Scientist: The target is a site-specific integrase from Lachnospiraceae: MNSVSPIKSREKVREICKFLKLTNERNFILFMLGIYSGLRVSDILKLKAKDVTGKSHFILKEGKTGKTQKLIICDELKKELKWYCKNMMPDDYIIPSRVTKEGRKKPITRQRAFQILKEVAIEFEEDNIACHSMRKTFGYHYYKNTGDIATLQKIFNHSTPRETLIYIGIEQAEKDKAMKKFKY

The starting minibinder is: QKKEEEEKERSERMKLMVSLYRIMQGLLKEISESSKHGHHHHHHHHSSTIIIIIILIIIIRKLSQENDPD

Backbone model:
């Protein structure tokens, strides 16, 4: 009952992106990073301009596991980051706090990031906002587009494909519907 | 108490921003549909509608600045 749900509507994901791009460029980049990379919010908040400028991959040491992870920066995200970071110094945080006097030397908190995403998603999600998990939203739409659960399993560092399917919110009814019609 | 009042104000501003944004999107759609079909009257209609859209953008951006100072 307490499971976190992705944003399943493509239209709502696109609408949120457009809304955020109009209203708050920093929060737009936070959302884009989440839905295009599958990174945890805590790892997104550690990113500095030098980590993405002119790079083909995110190279991160995950705070939770200590393992180094290498993830490609997709073309859509790379375009947005290039424009957004063009006037940043290399050590500037990509998701900076605006209330600090030190400029872009401090990110927003993880708690504030979740609050921002929750507030936006509530206004755009009518029937299912258990939470505003960008990582699950990425996984759900990646799977719907590609059917590639094996890659997602590796990205999420899950032990079984079933663990990944549950995590991204693939409903049993959808699986049953697909198999009911199966025949050779 | 004051924290609860600020949270309520923030939520109400977010609702207003999203509502205005959706109105703006509707107006943009009307311009797109009108330019496909109407040749002799659409430029009059488009000028007034564009002004309203610009005003909506200004209001939405001001509300966003008030709603997310961090």
């Amino acid at each position: 009952m307490n499971s976190v749900s992705p944003i399943k509507s493509r239209e709502k994901v696109r609408e949120i992106c457009k809304f955020l791009k109009l209203t708050n460029e920093r929060n737009f980049i936070l959302f884009m990073l989440g839905i295009y990379s599958g990174l945890r919010v805590s790892d997104i908040l550690k990113l500095k301009a030098k980590d993405v400028t002119g790079k083909s991959h995110f190279i991160l040491k995950e705070g939770k596991t200590g393992k180094t992870q290498k993830l490609i920066i997709c073309d859509e995200l790379k375009k947005e980051l290039k424009w957004y970071c063009k006037n940043m110094m290399p050590d500037d945080y990509i998701i900076p706090s605006r209330v600090t006097k030190e400029g872009r030397k401090k990110p927003i908190t993880r708690q504030r990031a979740f609050q921002i995403l929750k507030e936006v998603a509530i206004e755009f999600e009518e029937d299912n906002i258990a939470c505003h998990s960008m990582r699950k939203t990425f996984g759900y739409h990646y799977y719907k587009n590609t059917g590639d659960i094996a890659t997602l399993q590796k990205i999420f560092n899950h032990s079984t494909p079933r663990e990944t399917l549950i995590y991204i919110g693939i409903e049993q009814a959808e699986k049953d519907k697909a198999m009911k019609k199966f025949k050779y | 108490q004051k924290k609860e009042e600020e949270e309520k104000e923030r939520s109400e501003r977010m609702k207003l921003m999203v509502s205005l944004y959706r109105i703006m999107q509707g107006l943009l759609k009307e311009i797109s549909e009108s330019s496909k079909h109407g040749h002799h009257h659409h430029h009059h209609h488009h000028s007034s509608t564009i002004i309203i859209i610009i005003i909506l953008i200004i209001i939405i951006r001001k509300l966003s600045q008030e709603n997310d100072p961090d």

Every structure and outcome here is a computed prediction, with no binding measured.

What do the binder mutations Met14 to Trp, Lys15 to Leu and Tyr21 to His do?

Colleague: Predicted affinity falls sharply. Trp14 loses methionine's contact with target Val120, His21 no longer reaches target Leu22, and Leu15 removes a positive charge beside target Glu123. Nonpolar packing and charge pairing probably both suffer, so the starting design remains the reference.

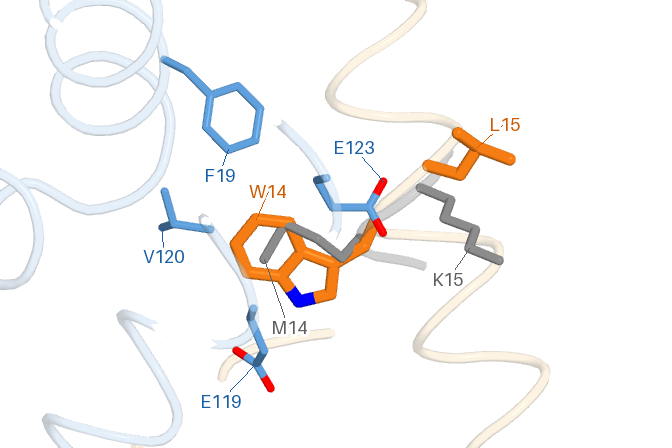
Met14 to Trp and Lys15 to Leu near target Phe19, Glu119, Val120 and Glu123, with old side chains gray, new ones orange and target residues blue. Here and below, any dashes link polar atoms that lie close in one sampled model; only those that persist from model to model count as bonds in the text.

Scientist: And Met14 to Thr with Lys15 to Arg?

Colleague: This variant ranks higher and becomes the reference. In the first helix, the smaller Thr14 gives up target Phe19 and Glu123 but keeps Glu119 and Val120. Arg15 adds a salt bridge to Glu123, which may outweigh the lost packing.

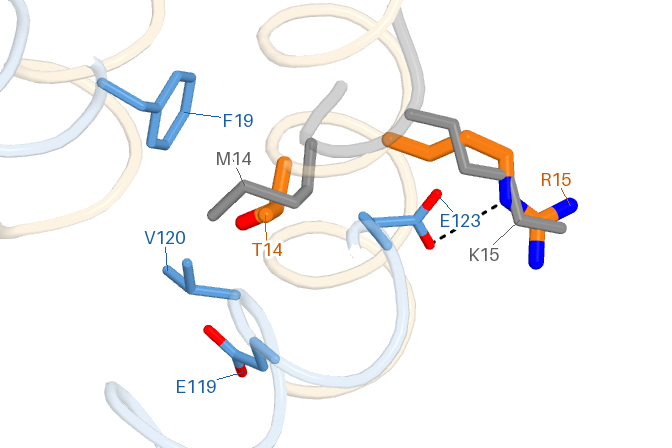
Met14 to Thr and Lys15 to Arg beside target Phe19, Glu119, Val120 and Glu123.

Scientist: What about Arg15 to Met, Arg22 to Gln, Arg61 to Glu and Ser64 to Thr?

Colleague: It is predicted to bind far more weakly, and its placement is uncertain. The reference's arginines supply that salt bridge and hydrogen bonds to the backbone of target Glu123 and Leu22, while Ser64 bonds to target Thr23. Losing the arginines is a plausible cause.

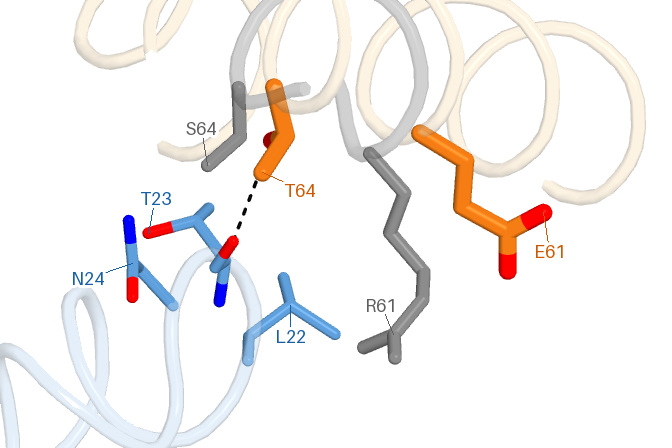
Ser64 to Thr and Arg61 to Glu near target Leu22, Thr23 and Asn24.

Scientist: In the binder's tail, Asp68 to Gln, Pro69 to Asp and Asp70 to Tyr?

Colleague: That comes out behind in the prediction. Asp69 takes over Asp68's salt bridges to target Arg26 and Arg112, while Gln68 rests against target Arg98 and Tyr70 against Val99. The tail has less negative charge for this basic patch, which may matter.

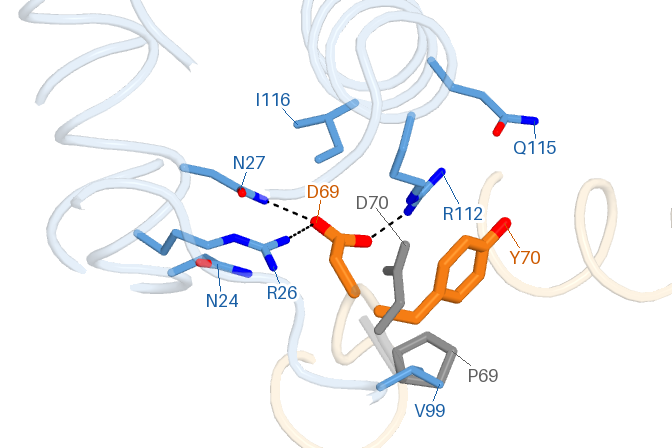
Asp70 to Tyr and Pro69 to Asp, with target Arg26, Val99 and Arg112.

Scientist: Suppose we take Thr14 to His, Arg15 to Gln, Val18 to Phe and Ser64 to Asp.

Colleague: The variant ranks much lower. His14 loses target Val120, Gln15 only grazes target Glu123, and Asp64 trades a hydrogen bond with target Thr23 for one with Asn24. Phe18 meets the same target residues as valine, so its bulk reaches nothing new.

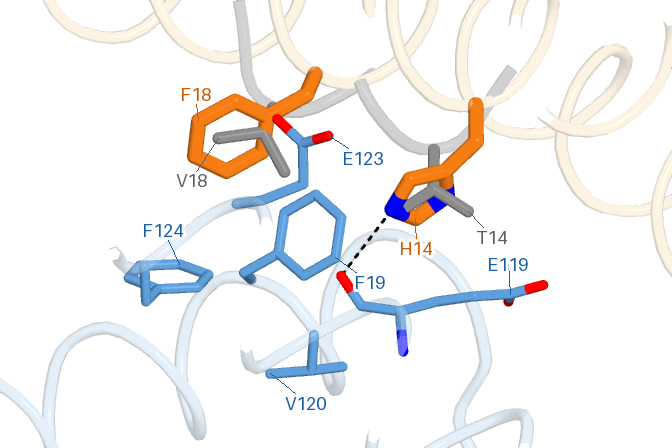
Val18 to Phe and Thr14 to His among target Phe19, Val120, Glu123 and Phe124.

Scientist: Val18 to Thr and Arg22 to Glu?

Colleague: Predicted affinity drops steeply, with no reliable binding arrangement. Val18 sits against target Phe19 and Phe124, where a hydroxyl is probably unwelcome. Glu22 replaces a hydrogen bond donor with an acid near target Glu123, inviting repulsion.

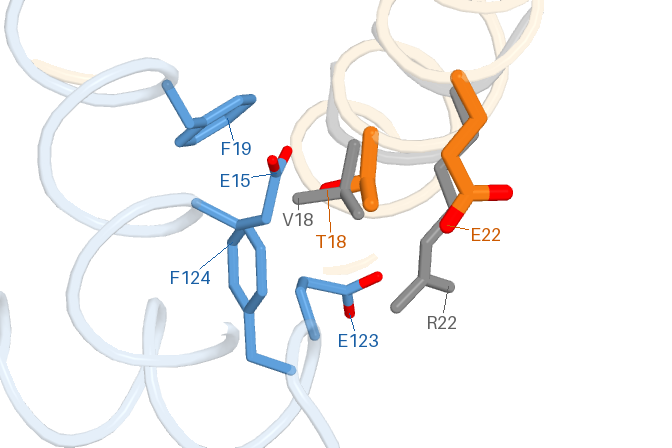
Val18 to Thr and Arg22 to Glu beside target Glu15, Phe19, Glu123 and Phe124.

Scientist: How do Ser11 to Lys, His44 to Phe and Ile60 to Met fare?

Colleague: They come out ahead in the prediction, giving a new reference. Lys11 packs against target Glu119, which serine scarcely reaches. In the second helix, flexible Met60 spans target Leu22 and Thr23, where isoleucine meets only Thr23. Either could help; position 44 has no lasting target contact before or after.

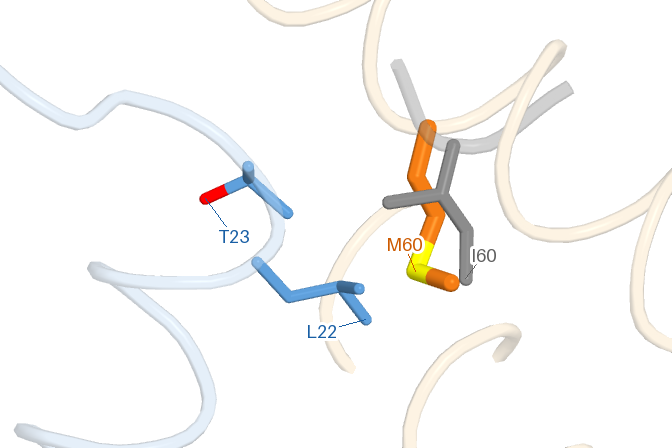
Ile60 to Met against target Leu22 and Thr23.

Scientist: What happens with Thr14 to Pro and Ile57 to Met?

Colleague: Much weaker binding is predicted, and the complex is poorly defined. Proline lacks the backbone hydrogen a helix needs, so it may distort the stretch facing target Glu119 and Val120. Replacing Ile57 could also disturb packing on target Leu22.

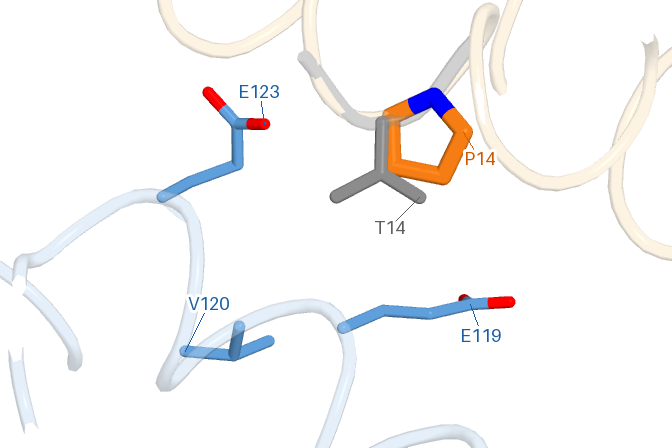
Thr14 to Pro near target Glu119, Val120 and Glu123.

Scientist: Arg15 to Gln, Tyr21 to Gln, Met60 to Ala and Asn67 to Asp?

Colleague: This ranks far lower, without a dependable placement. Tyr21's ring covers target Lys18, Phe19, Leu22 and Phe124, and Met60 also covers Leu22. Glutamine and alanine probably cannot replace that nonpolar surface, and Gln15 cannot form a salt bridge.

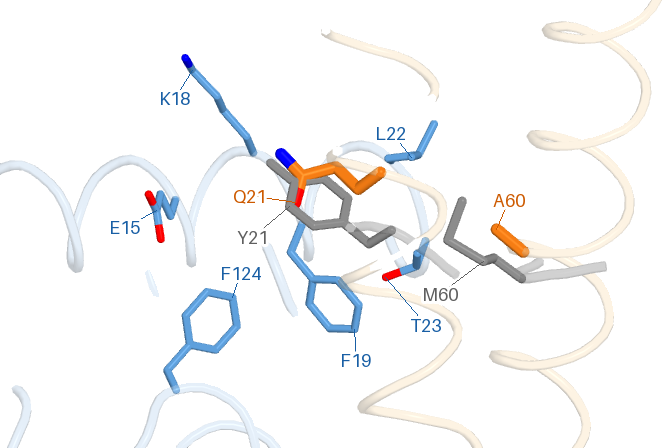
Tyr21 to Gln and Met60 to Ala, with target Lys18, Phe19, Leu22, Thr23 and Phe124.

Scientist: And Ile57 to Glu with Met60 to His?

Colleague: Predicted affinity falls a long way, and how the binder sits is unclear. Both original side chains lie against target Leu22, which likely makes a poor partner for charged or polar groups.

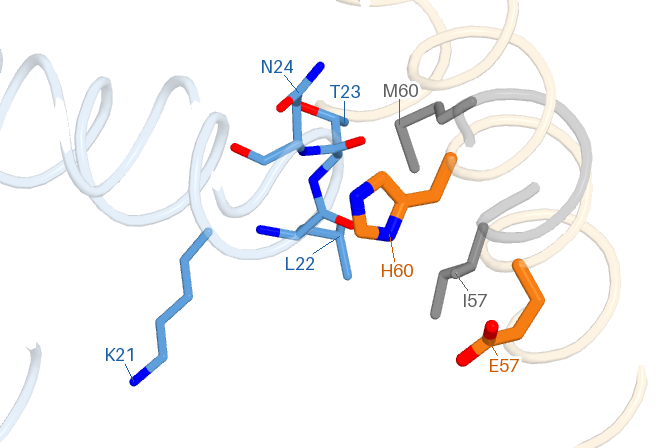
Met60 to His and Ile57 to Glu, laid onto the reference's pose, near target Lys21, Leu22, Thr23 and Asn24.

Scientist: What of Arg61 to Met, Ser64 to Thr and Asn67 to Glu?

Colleague: The variant finishes far behind in the prediction. Met61 cannot make arginine's hydrogen bond to target Leu22's backbone. Thr64 keeps the bond to target Thr23 but loses one to Asn24, and position 67 loses its backbone bond to target Arg112. These polar anchors seem to matter collectively.

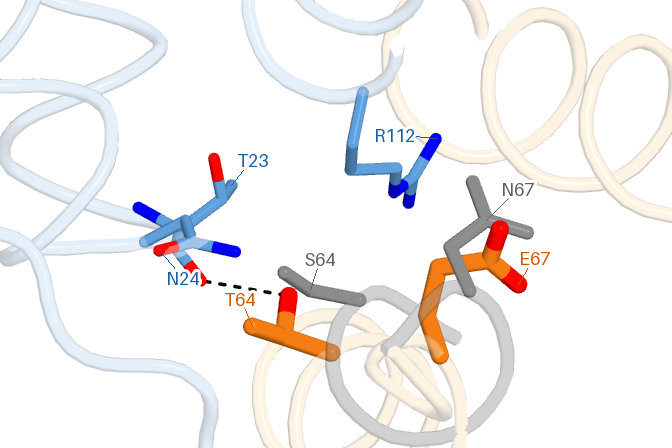
Ser64 to Thr and Asn67 to Glu beside target Thr23, Asn24 and Arg112.

Scientist: Glu7 to Arg, Arg10 to His and Met17 to Ile?

Colleague: It is predicted to bind much more weakly. His10 removes a like charge near target Arg112, but reduces a salt bridge with target Glu119 to a hydrogen bond and packing. Arg7 finds no stable partner, and Ile17 still meets target Phe19. Binder Lys11 also loses Glu119, so a looser hold there may contribute.

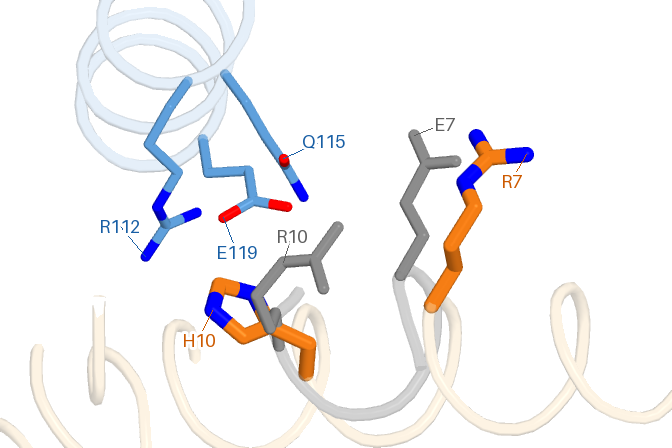
Arg10 to His and Glu7 to Arg near target Arg112, Gln115 and Glu119.

Scientist: How about Arg15 to His and Asn67 to Glu?

Colleague: That ranks lower. Histidine, usually uncharged, offers target Glu123 a hydrogen bond in place of the salt bridge, and Glu67 loses the backbone bond to target Arg112. Either could be responsible.

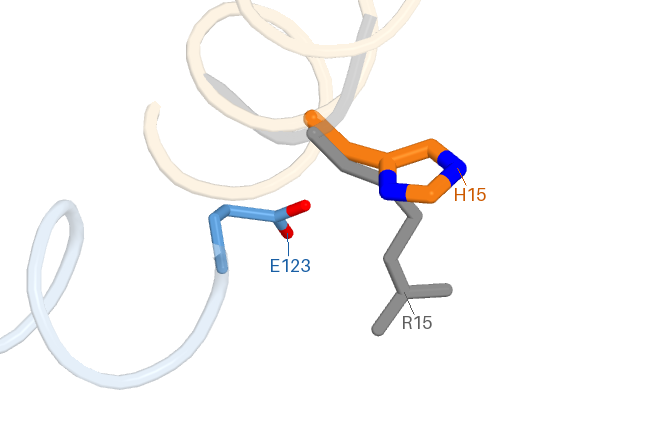
Arg15 to His beside target Glu123.

Scientist: Arg15 to Gln, Asn67 to Ile and Asp70 to Gln?

Colleague: Predicted affinity falls heavily. Ile67 retains the backbone bond to target Arg112 and Gln70 gains one to target Arg98, but Gln15 merely packs against target Glu123. Losing charge at both 15 and 70 may be the cost.

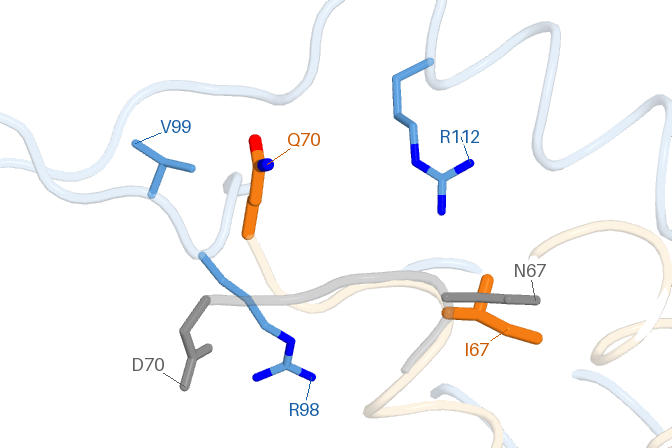
Asp70 to Gln and Asn67 to Ile, with target Arg98, Val99 and Arg112.

Scientist: Tyr21 to Phe, Gln65 to Gly and Asp70 to Glu?

Colleague: The ranking is essentially unchanged, and the reference stays. Phe21 keeps the ring's packing but loses the hydrogen bond to target Glu15, suggesting the hydroxyl is dispensable. Positions 65 and 70 only brush the target either way.

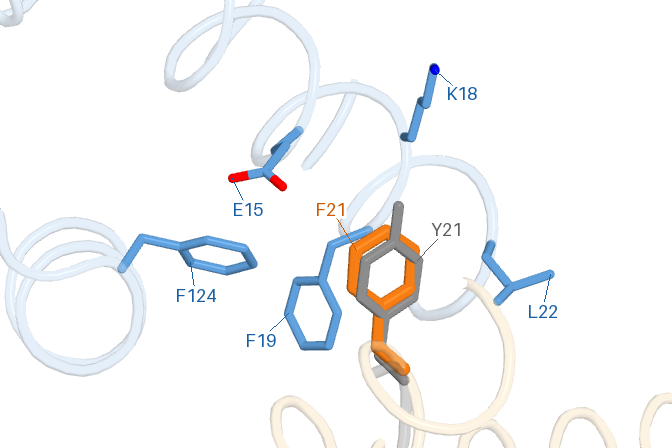
Tyr21 to Phe among target Glu15, Lys18, Phe19, Leu22 and Phe124.

Scientist: And Arg15 to Lys, Tyr21 to Phe, Met24 to Phe and Pro69 to Asn?

Colleague: This is predicted to bind more tightly and becomes the reference. Lys15 loses the salt bridge but keeps a positive charge against target Glu123. Phe21 preserves the ring contacts, and Phe24 meets target Leu22 as methionine does. Asn69 hardly touches the target, but binder Asp70 gains contacts with target Ser97, Ile108 and Arg112. Aromatic packing or a freer tail could explain the gain.

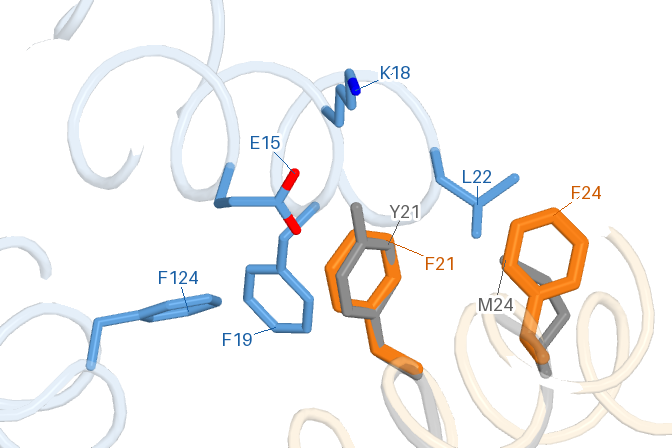
Tyr21 to Phe and Met24 to Phe beside target Lys18, Phe19, Leu22 and Phe124.

Scientist: Which design is best overall?

Colleague: That last one, which ranks far higher than the start in the prediction: QKKEEEEKERKERTKLMVSLFRIFQGLLKEISESSKHGHHHHHFHHSSTIIIIIILIIIMRKLSQENDND

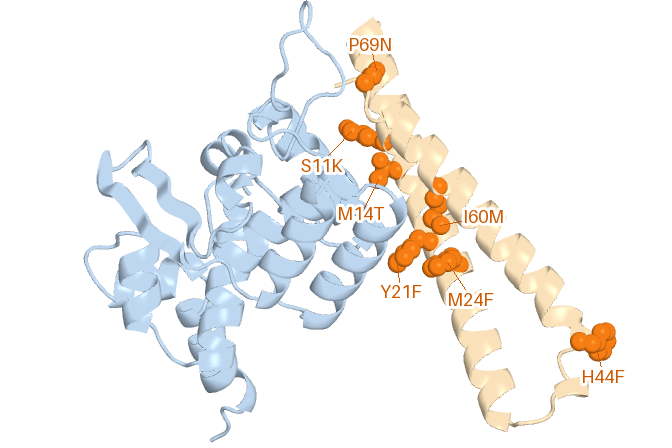
The final complex, with the target pale blue, the binder pale orange and side chains differing from the start as orange spheres.

Scientist: What does this target want from a binder?

Colleague: The predictions favor nonpolar cover for target Phe19, Leu22 and Phe124, from binder Met17, Val18, Phe21, Phe24, Ile57 and Met60. Target Glu119 and Glu123 suit positive charges at binder positions 10, 11 and 15, with compact Thr14 alongside. Binder Arg22, Arg61 and Ser64 hydrogen-bond to the target's backbone, and the tail's Asp68 and Asp70 pair with target Arg26 and Arg112.

Mutations come in groups, so individual effects are inferred. Still, the predictions argue against polar groups in the nonpolar patch, an uncharged position 15, proline within the first helix, and replacing those hydrogen-bonding side chains.